The target was a rhodanese domain-containing protein from Campylobacterota, possibly a single domain of a longer chain. Its site spread across helices, strands and loops, mixing aromatic surfaces with charged and polar side chains.

The target sequence: MKKIIFIMMIGVSLMAQFKTISTSDVEQIVKDGKIAIIDIRRADEFKQYGTIKGSHKLTFFDSKGAYDIQKWMAKFTKIVKTKDTPFVLVCAHANRTKAVGRFLNENGYTNVQELDGGINYGWIDKGKKTVK

The starting binder, an antibody Fv: VH: EVQLQESGPSLVKPSQTLSLTCSVTGDPRKAPFWSWIRKFPGNKLEYMGYILTPEIIDYHPSLKSRISITRDTSKNQHYLQLSSVTTEDTATYYCANGDWDYWGEGTLVTVSA VL: DIVLTQSPATLSVTPGDSVSLSCRASQSVMSELHWYQQKSHESPRLLIKYVSTLQSGIPSRFSGSGSGTDFTLSINSVETEDFGMYFCQQVLSTPYTFGGGTKLEIK

Modelled complex:
């Protein structure tokens, strides 16, 4: 008779859930340069406010409000090459990145992160530099 | 500015489907993303779900079997359907944008025989 | 679901008093917490995003603080227009949840 220590099989698979990370975490990611930062804002937002250094500009909704998820994913997968590759999503106020990040996580991406408060509250308002 | 307005019936019978429309006016580019919330008697607010795109939708787990959220971009409208309603679904129903800074005025829906 | 517990349920004050309203989360929500005011027969009005960011058009007598599980909305020198319900909301993960509210009423 064996006691199976199945406790090691905790539902920690749910730990692959979408994570919100801090401004200081993103600063470290910028410094290391090893994890992709993907900014999903519109092009006019990039011009007006800049981006976090090293960000990939991958607009989700264009200036007319149009979107194409298949085309977006085709570009996204050139940046995030495996479903285990870590990456950070950024938008203005962290609303779009929560929805897109959850969608990616539910579709098998295991290391999805977003910036707490988005670039406006979590970066610019905290006095951090952007690049144009 | 964005303005949101809920519309639909104020009285629904048990077992029927509650159907509401949220009409969006103003600059919809600032709010491409919509949520539904309801407030029960006794001041309990409940998030029901959101729609970003037809492919990116979230439903509250307790409602998932009965809820549908859809949108018509050409009309600047999004829709809530809640099937098999009971008296426990009596609430004021709100739509709001994804940034939570624009809310409709709310519409009271009573579920009664 | 992340449960938000607001206290007190009712707070009776005189205009000019300064008050603090508490919101506690059942687990950490980092700084993913918003505050709303709702007056009778009105929709919720967003006051503060992300713990402490005051929204446009909201008087500077409102402020927010906290992180993790403990959050506070402060009103410095309450005015008569401030009476009503106040709700907190977590936006860290779905289902997004609201606190049960604090009623701010005239003493």
């Amino acid at each position: 008779m064996k006691k199976i220590i199945f406790i090691m099989m905790i539902g920690v698979s749910l730990m692959a859930q979408f994570k919100t990370i801090s401004t200081s975490d993103v600063e470290q990611i910028v410094k290391d340069g090893k994890i992709a930062i993907i900014d999903i804002r519109r092009a006019d937002e990039f011009k007006q406010y800049g981006t976090i250094k090293g960000s990939h500009k991958l607009t989700f909704f264009d200036s007319k409000g149009a979107y194409d998820i298949q085309k977006w994913m085709a570009k996204f997968t050139k940046i995030v090459k495996t479903k285990d590759t870590p990456f950070v999503l950024v938008c203005a106020h962290a609303n779009r990145t929560k929805a897109v990040g959850r969608f990616l996580n539910e579709n098998g991406y295991t290391n999805v992160q977003e910036l707490d408060g988005g670039i406006n509250y979590g970066w610019i308002d905290k006095g951090k530099k952007t690049v144009k | 500015e964005v303005q949101l307005q809920e519309s639909g019936p104020s009285l629904v019978k048990p077992s029927q489907t509650l159907s509401l429309t949220c009409s969006v006016t103003g600059d919809p580019r600032k709010a491409p993303f919509w949520s539904w919330i309801r407030k029960f008697p006794g001041n309990k607010l409940e998030y029901m779900g959101y729609i970003l795109t037809p492919e990116i939708i979230d439903y509250h787990p307790s409602l998932k079997s009965r809820i549908s959220i859809t949108r018509d971009t050409s009309k600047n409208q999004h829709y809530l359907q809640l099937s098999s309603v009971t008296t426990e679904d009596t609430a004021t129903y709100y739509c709001a944008n994804g940034d939570w800074d624009y809310w409709g005025e709310g519409t009271l829906v009573t579920v009664s025989a | 679901d992340i449960v938000l517990t607001q206290s007190p349920a009712t707070l009776s004050v005189t205009p000019g008093d300064s008050v603090s309203l508490s919101c506690r989360a059942s687990q950490s929500v980092m700084s993913e917490l918003h505050w709303y005011q709702q007056k009778s027969h009105e929709s919720p009005r967003l006051l503060i995003k992300y713990v402490s960011t005051l929204q446009s058009g909201i008087p500077s007598r409102f402020s927010g603080s906290g992180s993790g599980t403990d959050f506070t909305l402060s009103i410095n020198s309450v005015e008569t227009e401030d009476f009503g319900m106040y709700f907190c909301q977590q936006v860290l993960s779905t289902p997004y949840t609201f606190g049960g509210g604090t009623k701010l009423e005239i003493k």

Every structure and every change in binding described here was computed; none was measured. Numbering runs sequentially along each chain, without an antibody numbering scheme. Binder residues are labelled heavy-chain or light-chain, and unlabelled residues belong to the target. Each variant was built on the best design so far, the current lead, and compared with it.

The first variant was heavy-chain p.Leu52Gln + p.Gly98Glu. The leucine, in CDR-H2, lay against the target's Phe61 and Ala99, while the CDR-H3 glycine grazed Asn95. The pair came out far behind in the prediction, with no reliable binding arrangement. A polar amide may have suited the hydrophobic patch poorly, or glutamate may have lacked room.

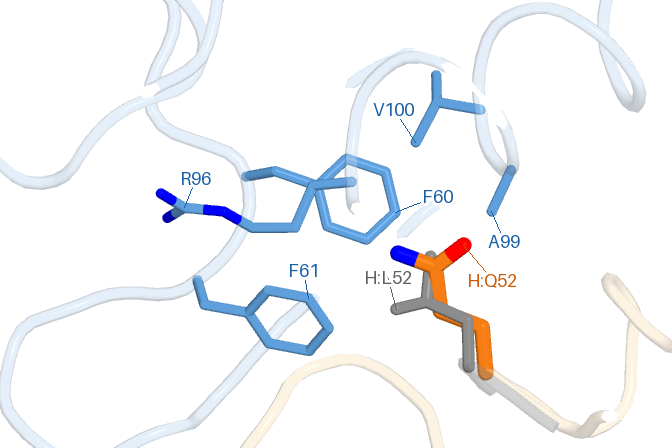
Heavy-chain p.Leu52Gln is overlaid on the earlier pose near Phe61 and Ala99, with the old side chain gray, the new one orange and target residues blue. Only one of the repeated predictions is pictured each time, with dashes for its possible hydrogen bonds; the description keeps to bonds found in a majority of the models.

Next came heavy-chain p.Arg29Leu + light-chain p.Met30Arg. The CDR-H1 arginine brushed Arg42 and Ser63, and the CDR-L1 methionine rested on Thr20 and Ile21. Together the swaps were predicted to impair binding severely. No trustworthy complex emerged, so contacts could not show which was responsible.

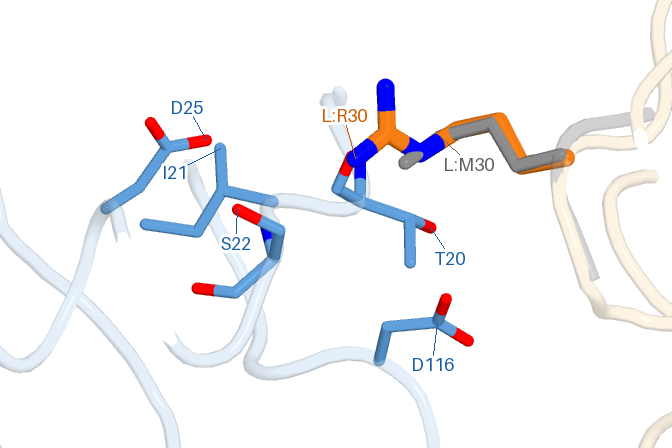
Light-chain p.Met30Arg is shown beside Thr20, Ile21 and Asp116.

Light-chain p.Tyr50Glu replaced a CDR-L2 tyrosine that hydrogen-bonded to the His93 backbone and covered Gly117 and Tyr121. It came out far behind in the prediction, and its placement was uncertain. Glutamate probably both sacrificed the ring's packing and brought an unwelcome negative charge near Asp116.

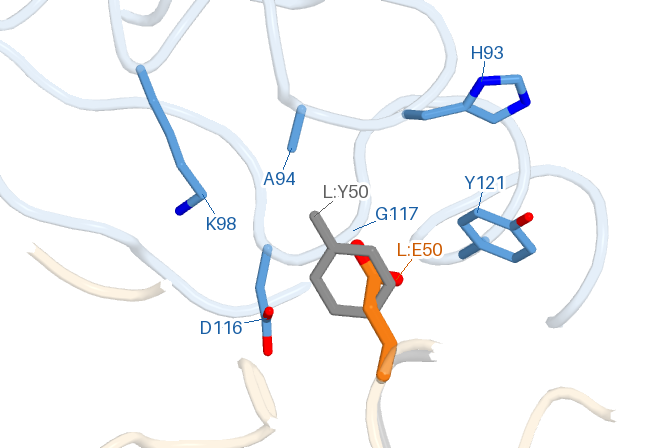
Light-chain p.Tyr50Glu is overlaid on the earlier pose near His93, Gly117 and Tyr121.

Heavy-chain p.Ile56Thr altered a CDR-H2 residue nestled among Phe60, Ile69, Ala99 and Phe103. Predicted binding was greatly impaired, and no dependable pose remained. Threonine is branched like isoleucine but smaller and polar, so it likely filled this oily pocket poorly.

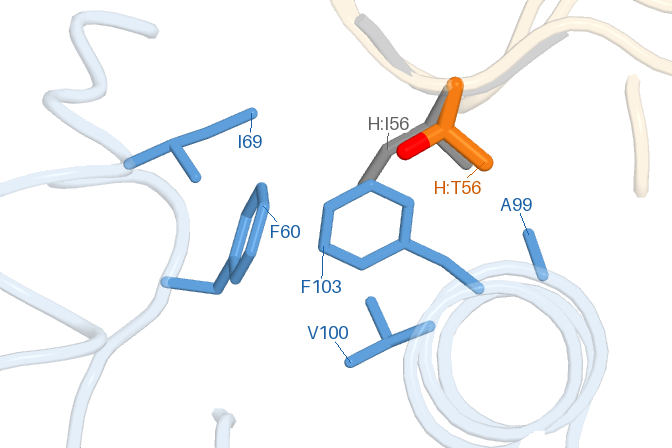
Heavy-chain p.Ile56Thr is overlaid on the earlier pose among Phe60, Ile69, Ala99 and Phe103.

In heavy-chain p.Thr53Ser + light-chain p.Tyr50Phe, the threonine had touched Phe60, Phe61, Tyr67 and Ile69, and the tyrosine had met His93, Gly117 and Tyr121. Predicted binding was essentially unchanged, and the starting design stayed the current lead. Serine kept only Tyr67; phenylalanine lost the hydrogen bond but still covered Gly117 and Tyr121. The ring therefore seemed to matter more than its hydroxyl.

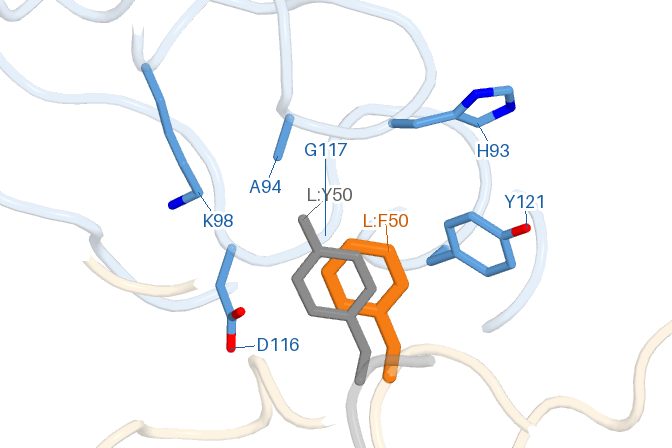
Light-chain p.Tyr50Phe is shown with His93, Gly117 and Tyr121.

Heavy-chain p.Arg29Leu was then tried alone, replacing the arginine that skimmed Arg42 and Ser63. It was predicted to improve binding and became the current lead. Leucine settled against Lys64, although heavy-chain Thr53 lost touch with Ile69. Removing a positive charge beside the target's own arginine and lysine plausibly helped.

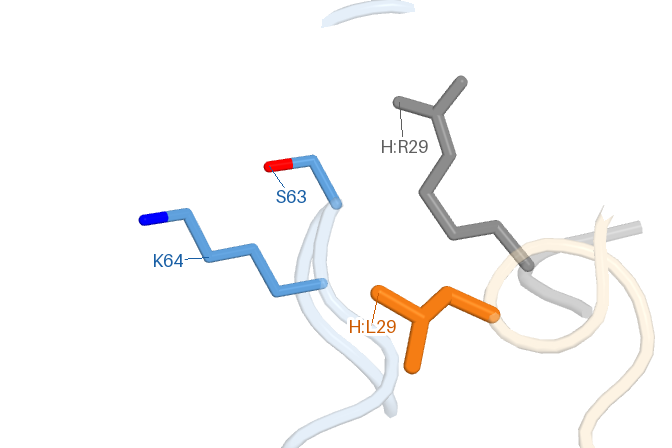
Heavy-chain p.Arg29Leu is shown next to Ser63 and Lys64.

Heavy-chain p.Pro54Ala + p.Ile57Val changed a CDR-H2 proline lying on Tyr67 and an isoleucine with no consistent target contact. The prediction put this variant far behind, without a credible docked structure. Proline may have shaped the loop, or isoleucine supported it, but the swaps were not separated.

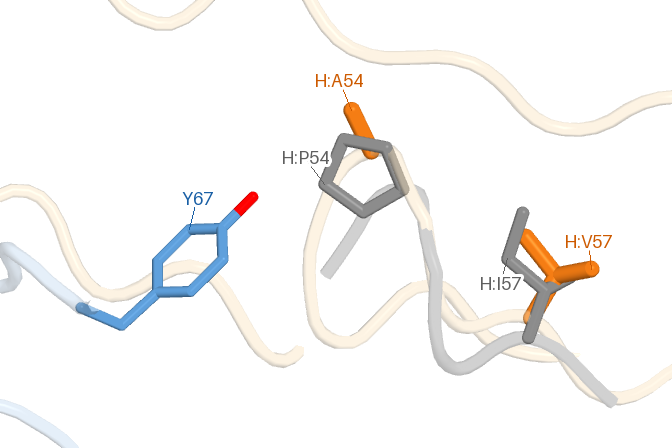
Heavy-chain p.Pro54Ala + p.Ile57Val is overlaid on the earlier pose near Tyr67.

Light-chain p.Met30Arg + p.Glu32Gln reworked CDR-L1. In the current lead, methionine touched Thr20, Ile21, Ser22 and Asp116. Glutamate formed a salt bridge with Lys98 and hydrogen-bonded to the Gly117 backbone, but sat close to the acidic Glu114 and Asp116. The variant came out ahead in the prediction, and both swaps joined heavy-chain Leu29 in the current lead.

Arginine now hydrogen-bonded to the Thr20 backbone, while glutamine leaned on Thr20 and hydrogen-bonded to Lys98 and Asp116. Heavy-chain Thr53 left Phe60, and light-chain Leu92 left Thr20. A neutral amide can partner either charge, which probably relieved repulsion. Since the same arginine had fared badly beside heavy-chain Leu29 earlier, it may have depended on the glutamine, though glutamine was never tested alone.

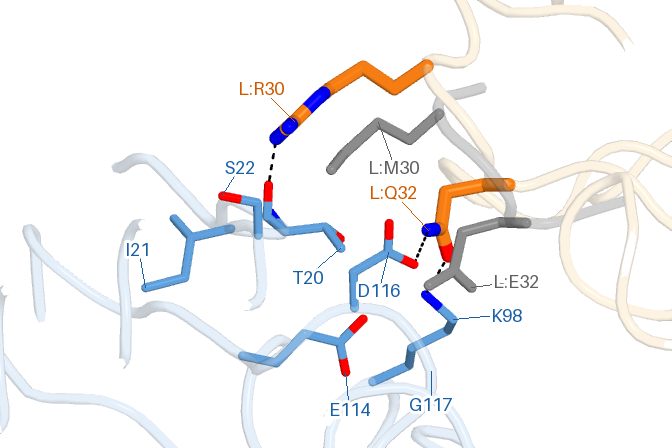
Light-chain p.Met30Arg + p.Glu32Gln is shown with Thr20, Lys98, Glu114 and Asp116.

Heavy-chain p.Pro32Glu + light-chain p.Tyr96Phe replaced a CDR-H1 proline resting on Phe61 and a CDR-L3 tyrosine at the fringe of Lys98. This was predicted to impair binding. Glutamate traded Phe61 for a salt bridge with Arg96, and phenylalanine packed against Lys98. Heavy-chain Leu52 and Thr53 reached Phe60, but heavy-chain Pro54 and Glu55 lost interactions with Tyr67, perhaps offsetting the gains.

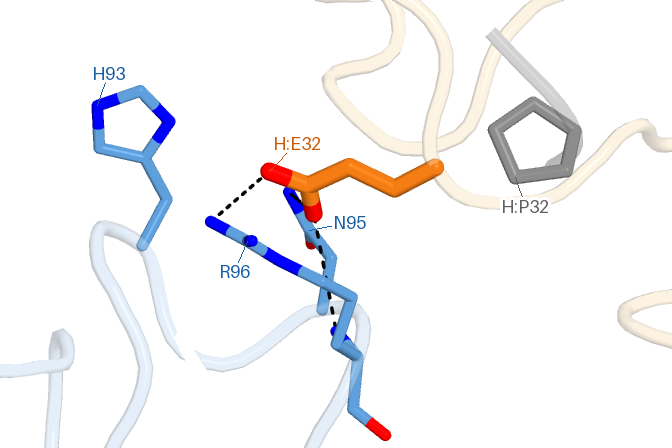
Heavy-chain p.Pro32Glu is shown near Asn95 and Arg96, with the old binder overlaid on the new pose.

Light-chain p.Tyr96Phe by itself removed just the hydroxyl from the ring bordering Lys98. It came out behind in the prediction. Phenylalanine again packed on Lys98 and a few contacts formed elsewhere, while heavy-chain Pro54 and Glu55 no longer packed on Tyr67. The hydroxyl may have helped position the loops, and its loss could account for the preceding result too.

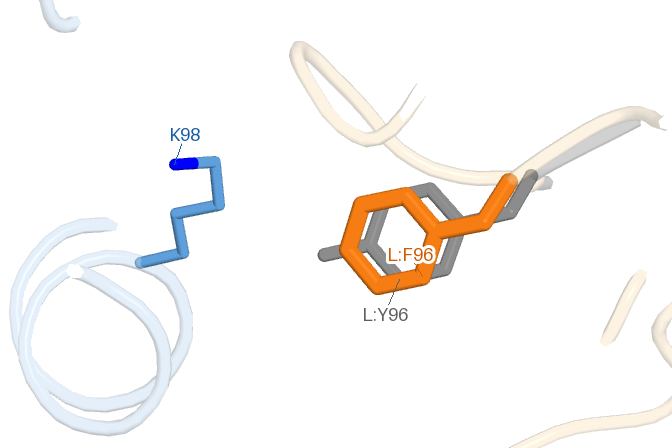
Light-chain p.Tyr96Phe is shown beside Lys98.

Heavy-chain p.Pro32Glu + p.Phe33Leu changed the proline on Phe61 and its neighbour, which lay across Asn95 and Ala99. In the prediction, the pair fell behind. Glutamate kept Phe61 and formed salt bridges with Arg42 and Arg96, but leucine scarcely reached Asn95 and Ala99, and heavy-chain Glu55 let go of Tyr67. The new charge pairs apparently could not repay the lost packing.

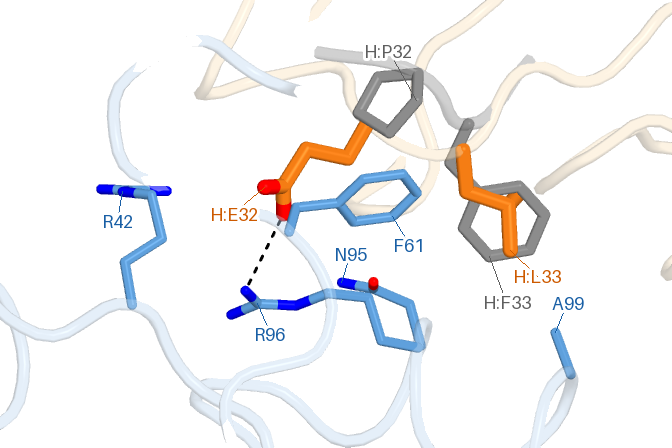
Heavy-chain p.Pro32Glu + p.Phe33Leu is shown with Arg42, Phe61, Asn95, Arg96 and Ala99.

Heavy-chain p.Pro32Glu + light-chain p.Gln55Asp altered the same proline and a CDR-L2 glutamine just touching Tyr121. Predicted binding was impaired. Glutamate held Phe61 and paired with Arg96, while aspartate found no lasting partner. Heavy-chain Phe33 lost Asn95, and heavy-chain Glu55 again lost Tyr67. Proline's rigidity may have been worth more than a salt bridge, although it was never replaced alone.

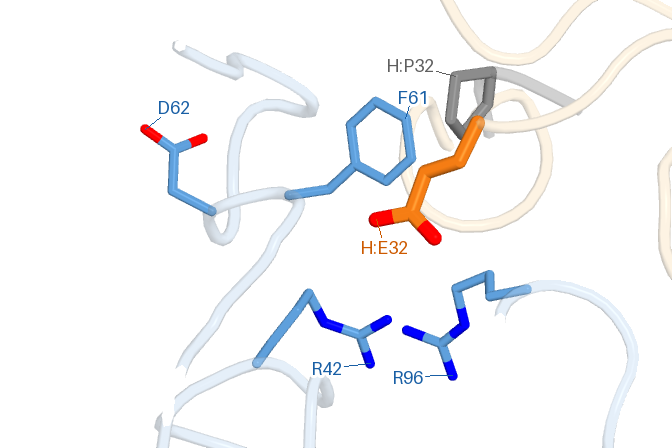
Heavy-chain p.Pro32Glu is shown among Arg42, Phe61 and Arg96.

Heavy-chain p.Pro32Ala + light-chain p.Arg30Met exchanged the proline on Phe61 and the arginine bonded to the Thr20 backbone. A large impairment of binding was predicted, with no convincing pose. Alanine is less constrained than proline, and methionine cannot donate arginine's hydrogen bond; either loss could have contributed.

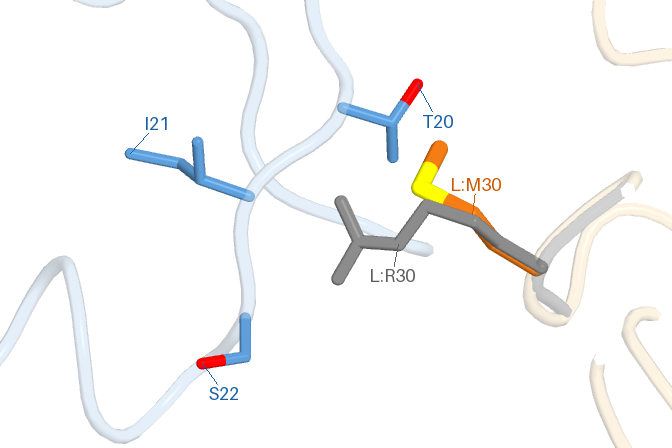
Light-chain p.Arg30Met is overlaid on the earlier pose near Thr20, Ile21 and Ser22.

Heavy-chain p.Pro32Gly + light-chain p.Arg30Tyr revisited those partners of Phe61 and Thr20. This variant landed far behind in the prediction. Glycine only grazed Phe61, and tyrosine hardly met Thr20. Loosening both chains' holds at once, with flexible glycine in a loop, was the likely cost.

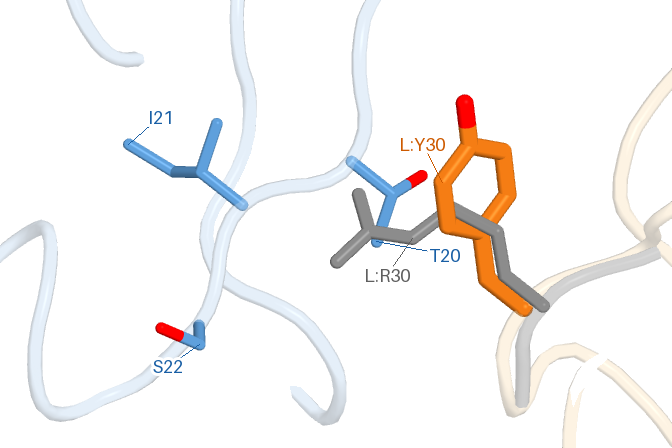
Light-chain p.Arg30Tyr is shown beside Thr20, Ile21 and Ser22.

Heavy-chain p.Asp58Lys reversed the charge of a CDR-H2 aspartate that lay against Arg102 in a salt bridge. The swap was predicted to impair binding sharply, and the antibody could not be placed reliably. Attraction to the target's arginine had presumably become repulsion.

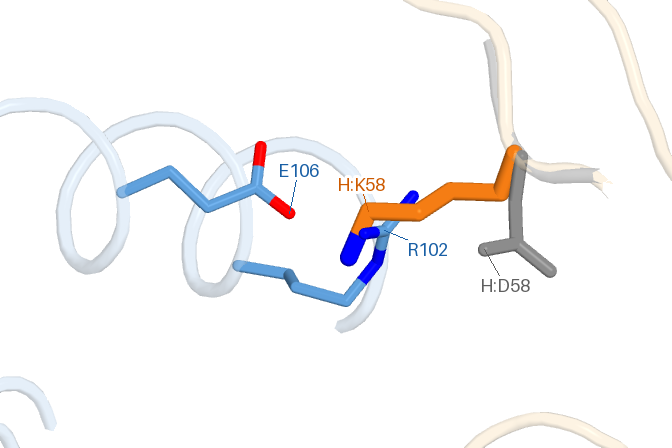
Heavy-chain p.Asp58Lys is overlaid on the earlier pose near Arg102 and Glu106.

Heavy-chain p.Leu52Val + p.Gly98Ala changed the leucine spanning Phe61 and Ala99 and the glycine at the edge of Asn95. The prediction placed it behind the current lead. Valine kept Phe61 but lost Ala99, alanine's backbone hydrogen-bonded to Asn95, and heavy-chain Glu55 parted from Tyr67. Valine may have been too short, though alanine's share of the effect was unresolved.

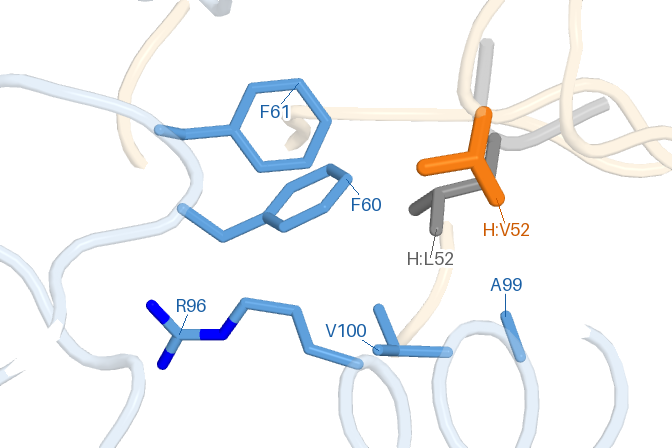
Heavy-chain p.Leu52Val is shown with Phe60, Phe61 and Ala99.

Light-chain p.Arg30Tyr + p.Gln55Tyr replaced the arginine bonded to Thr20 and the glutamine bordering Tyr121. It came out behind in the prediction. Neither ring engaged the target consistently, though heavy-chain Gly98 and Asp99 gained contacts with Asn95 and His93, respectively. Losing the hydrogen bond to Thr20 was a plausible cause.

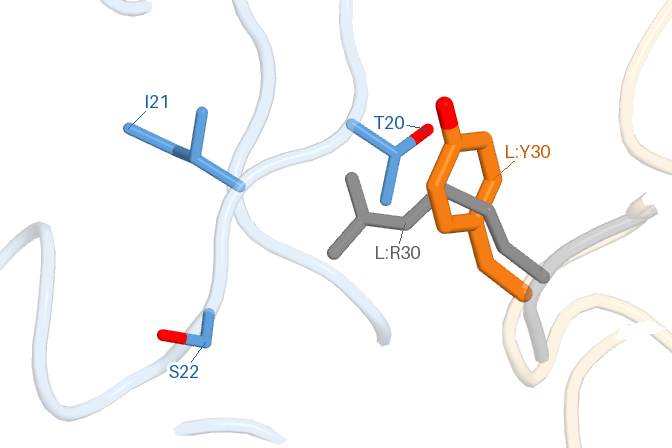
Light-chain p.Arg30Tyr is shown near Thr20, Ile21 and Ser22.

The best design overall thus carried heavy-chain p.Arg29Leu + light-chain p.Met30Arg + light-chain p.Glu32Gln. It was predicted to improve binding over the start, with moderate confidence in the modelled interface. In that model, heavy-chain Leu29 rested against Arg42.

Its sequence: VH: EVQLQESGPSLVKPSQTLSLTCSVTGDPLKAPFWSWIRKFPGNKLEYMGYILTPEIIDYHPSLKSRISITRDTSKNQHYLQLSSVTTEDTATYYCANGDWDYWGEGTLVTVSA VL: DIVLTQSPATLSVTPGDSVSLSCRASQSVRSQLHWYQQKSHESPRLLIKYVSTLQSGIPSRFSGSGSGTDFTLSINSVETEDFGMYFCQQVLSTPYTFGGGTKLEIK

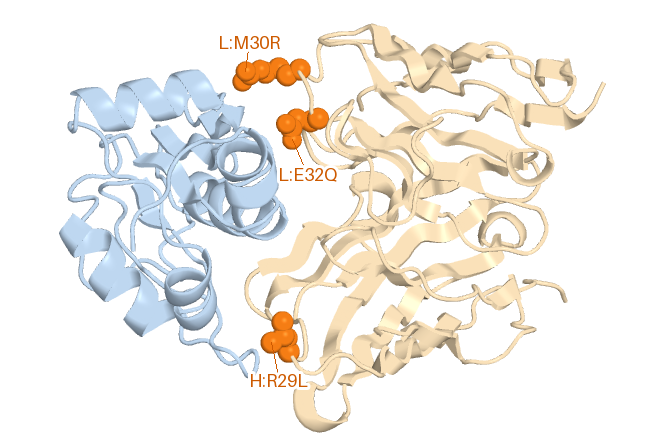
The whole final complex is shown with the target pale blue, the binder pale orange and side chains differing from the start as orange spheres.

For this target, the predictions favored a sizeable hydrophobic side chain at heavy-chain 56, facing Ile69, Ala99 and Phe103, and an acid at heavy-chain 58, facing Arg102. They favored an aromatic ring at light-chain 50 over Gly117 and Tyr121, leucine over arginine at heavy-chain 29, and tyrosine over phenylalanine at light-chain 96. Light-chain Arg30 and Gln32 were favored as a pair, reaching the Thr20 backbone and the mixed charges of Lys98 and Asp116.

Less directly, combined swaps supported keeping heavy-chain Pro32, Phe33, Leu52 and Pro54 against Phe61, Asn95, Ala99 and Tyr67. The predictions argued against shrinking these packing residues, putting polar groups in the hydrophobic pocket, placing like charges together, or assuming that an extra salt bridge would pay for contacts lost elsewhere.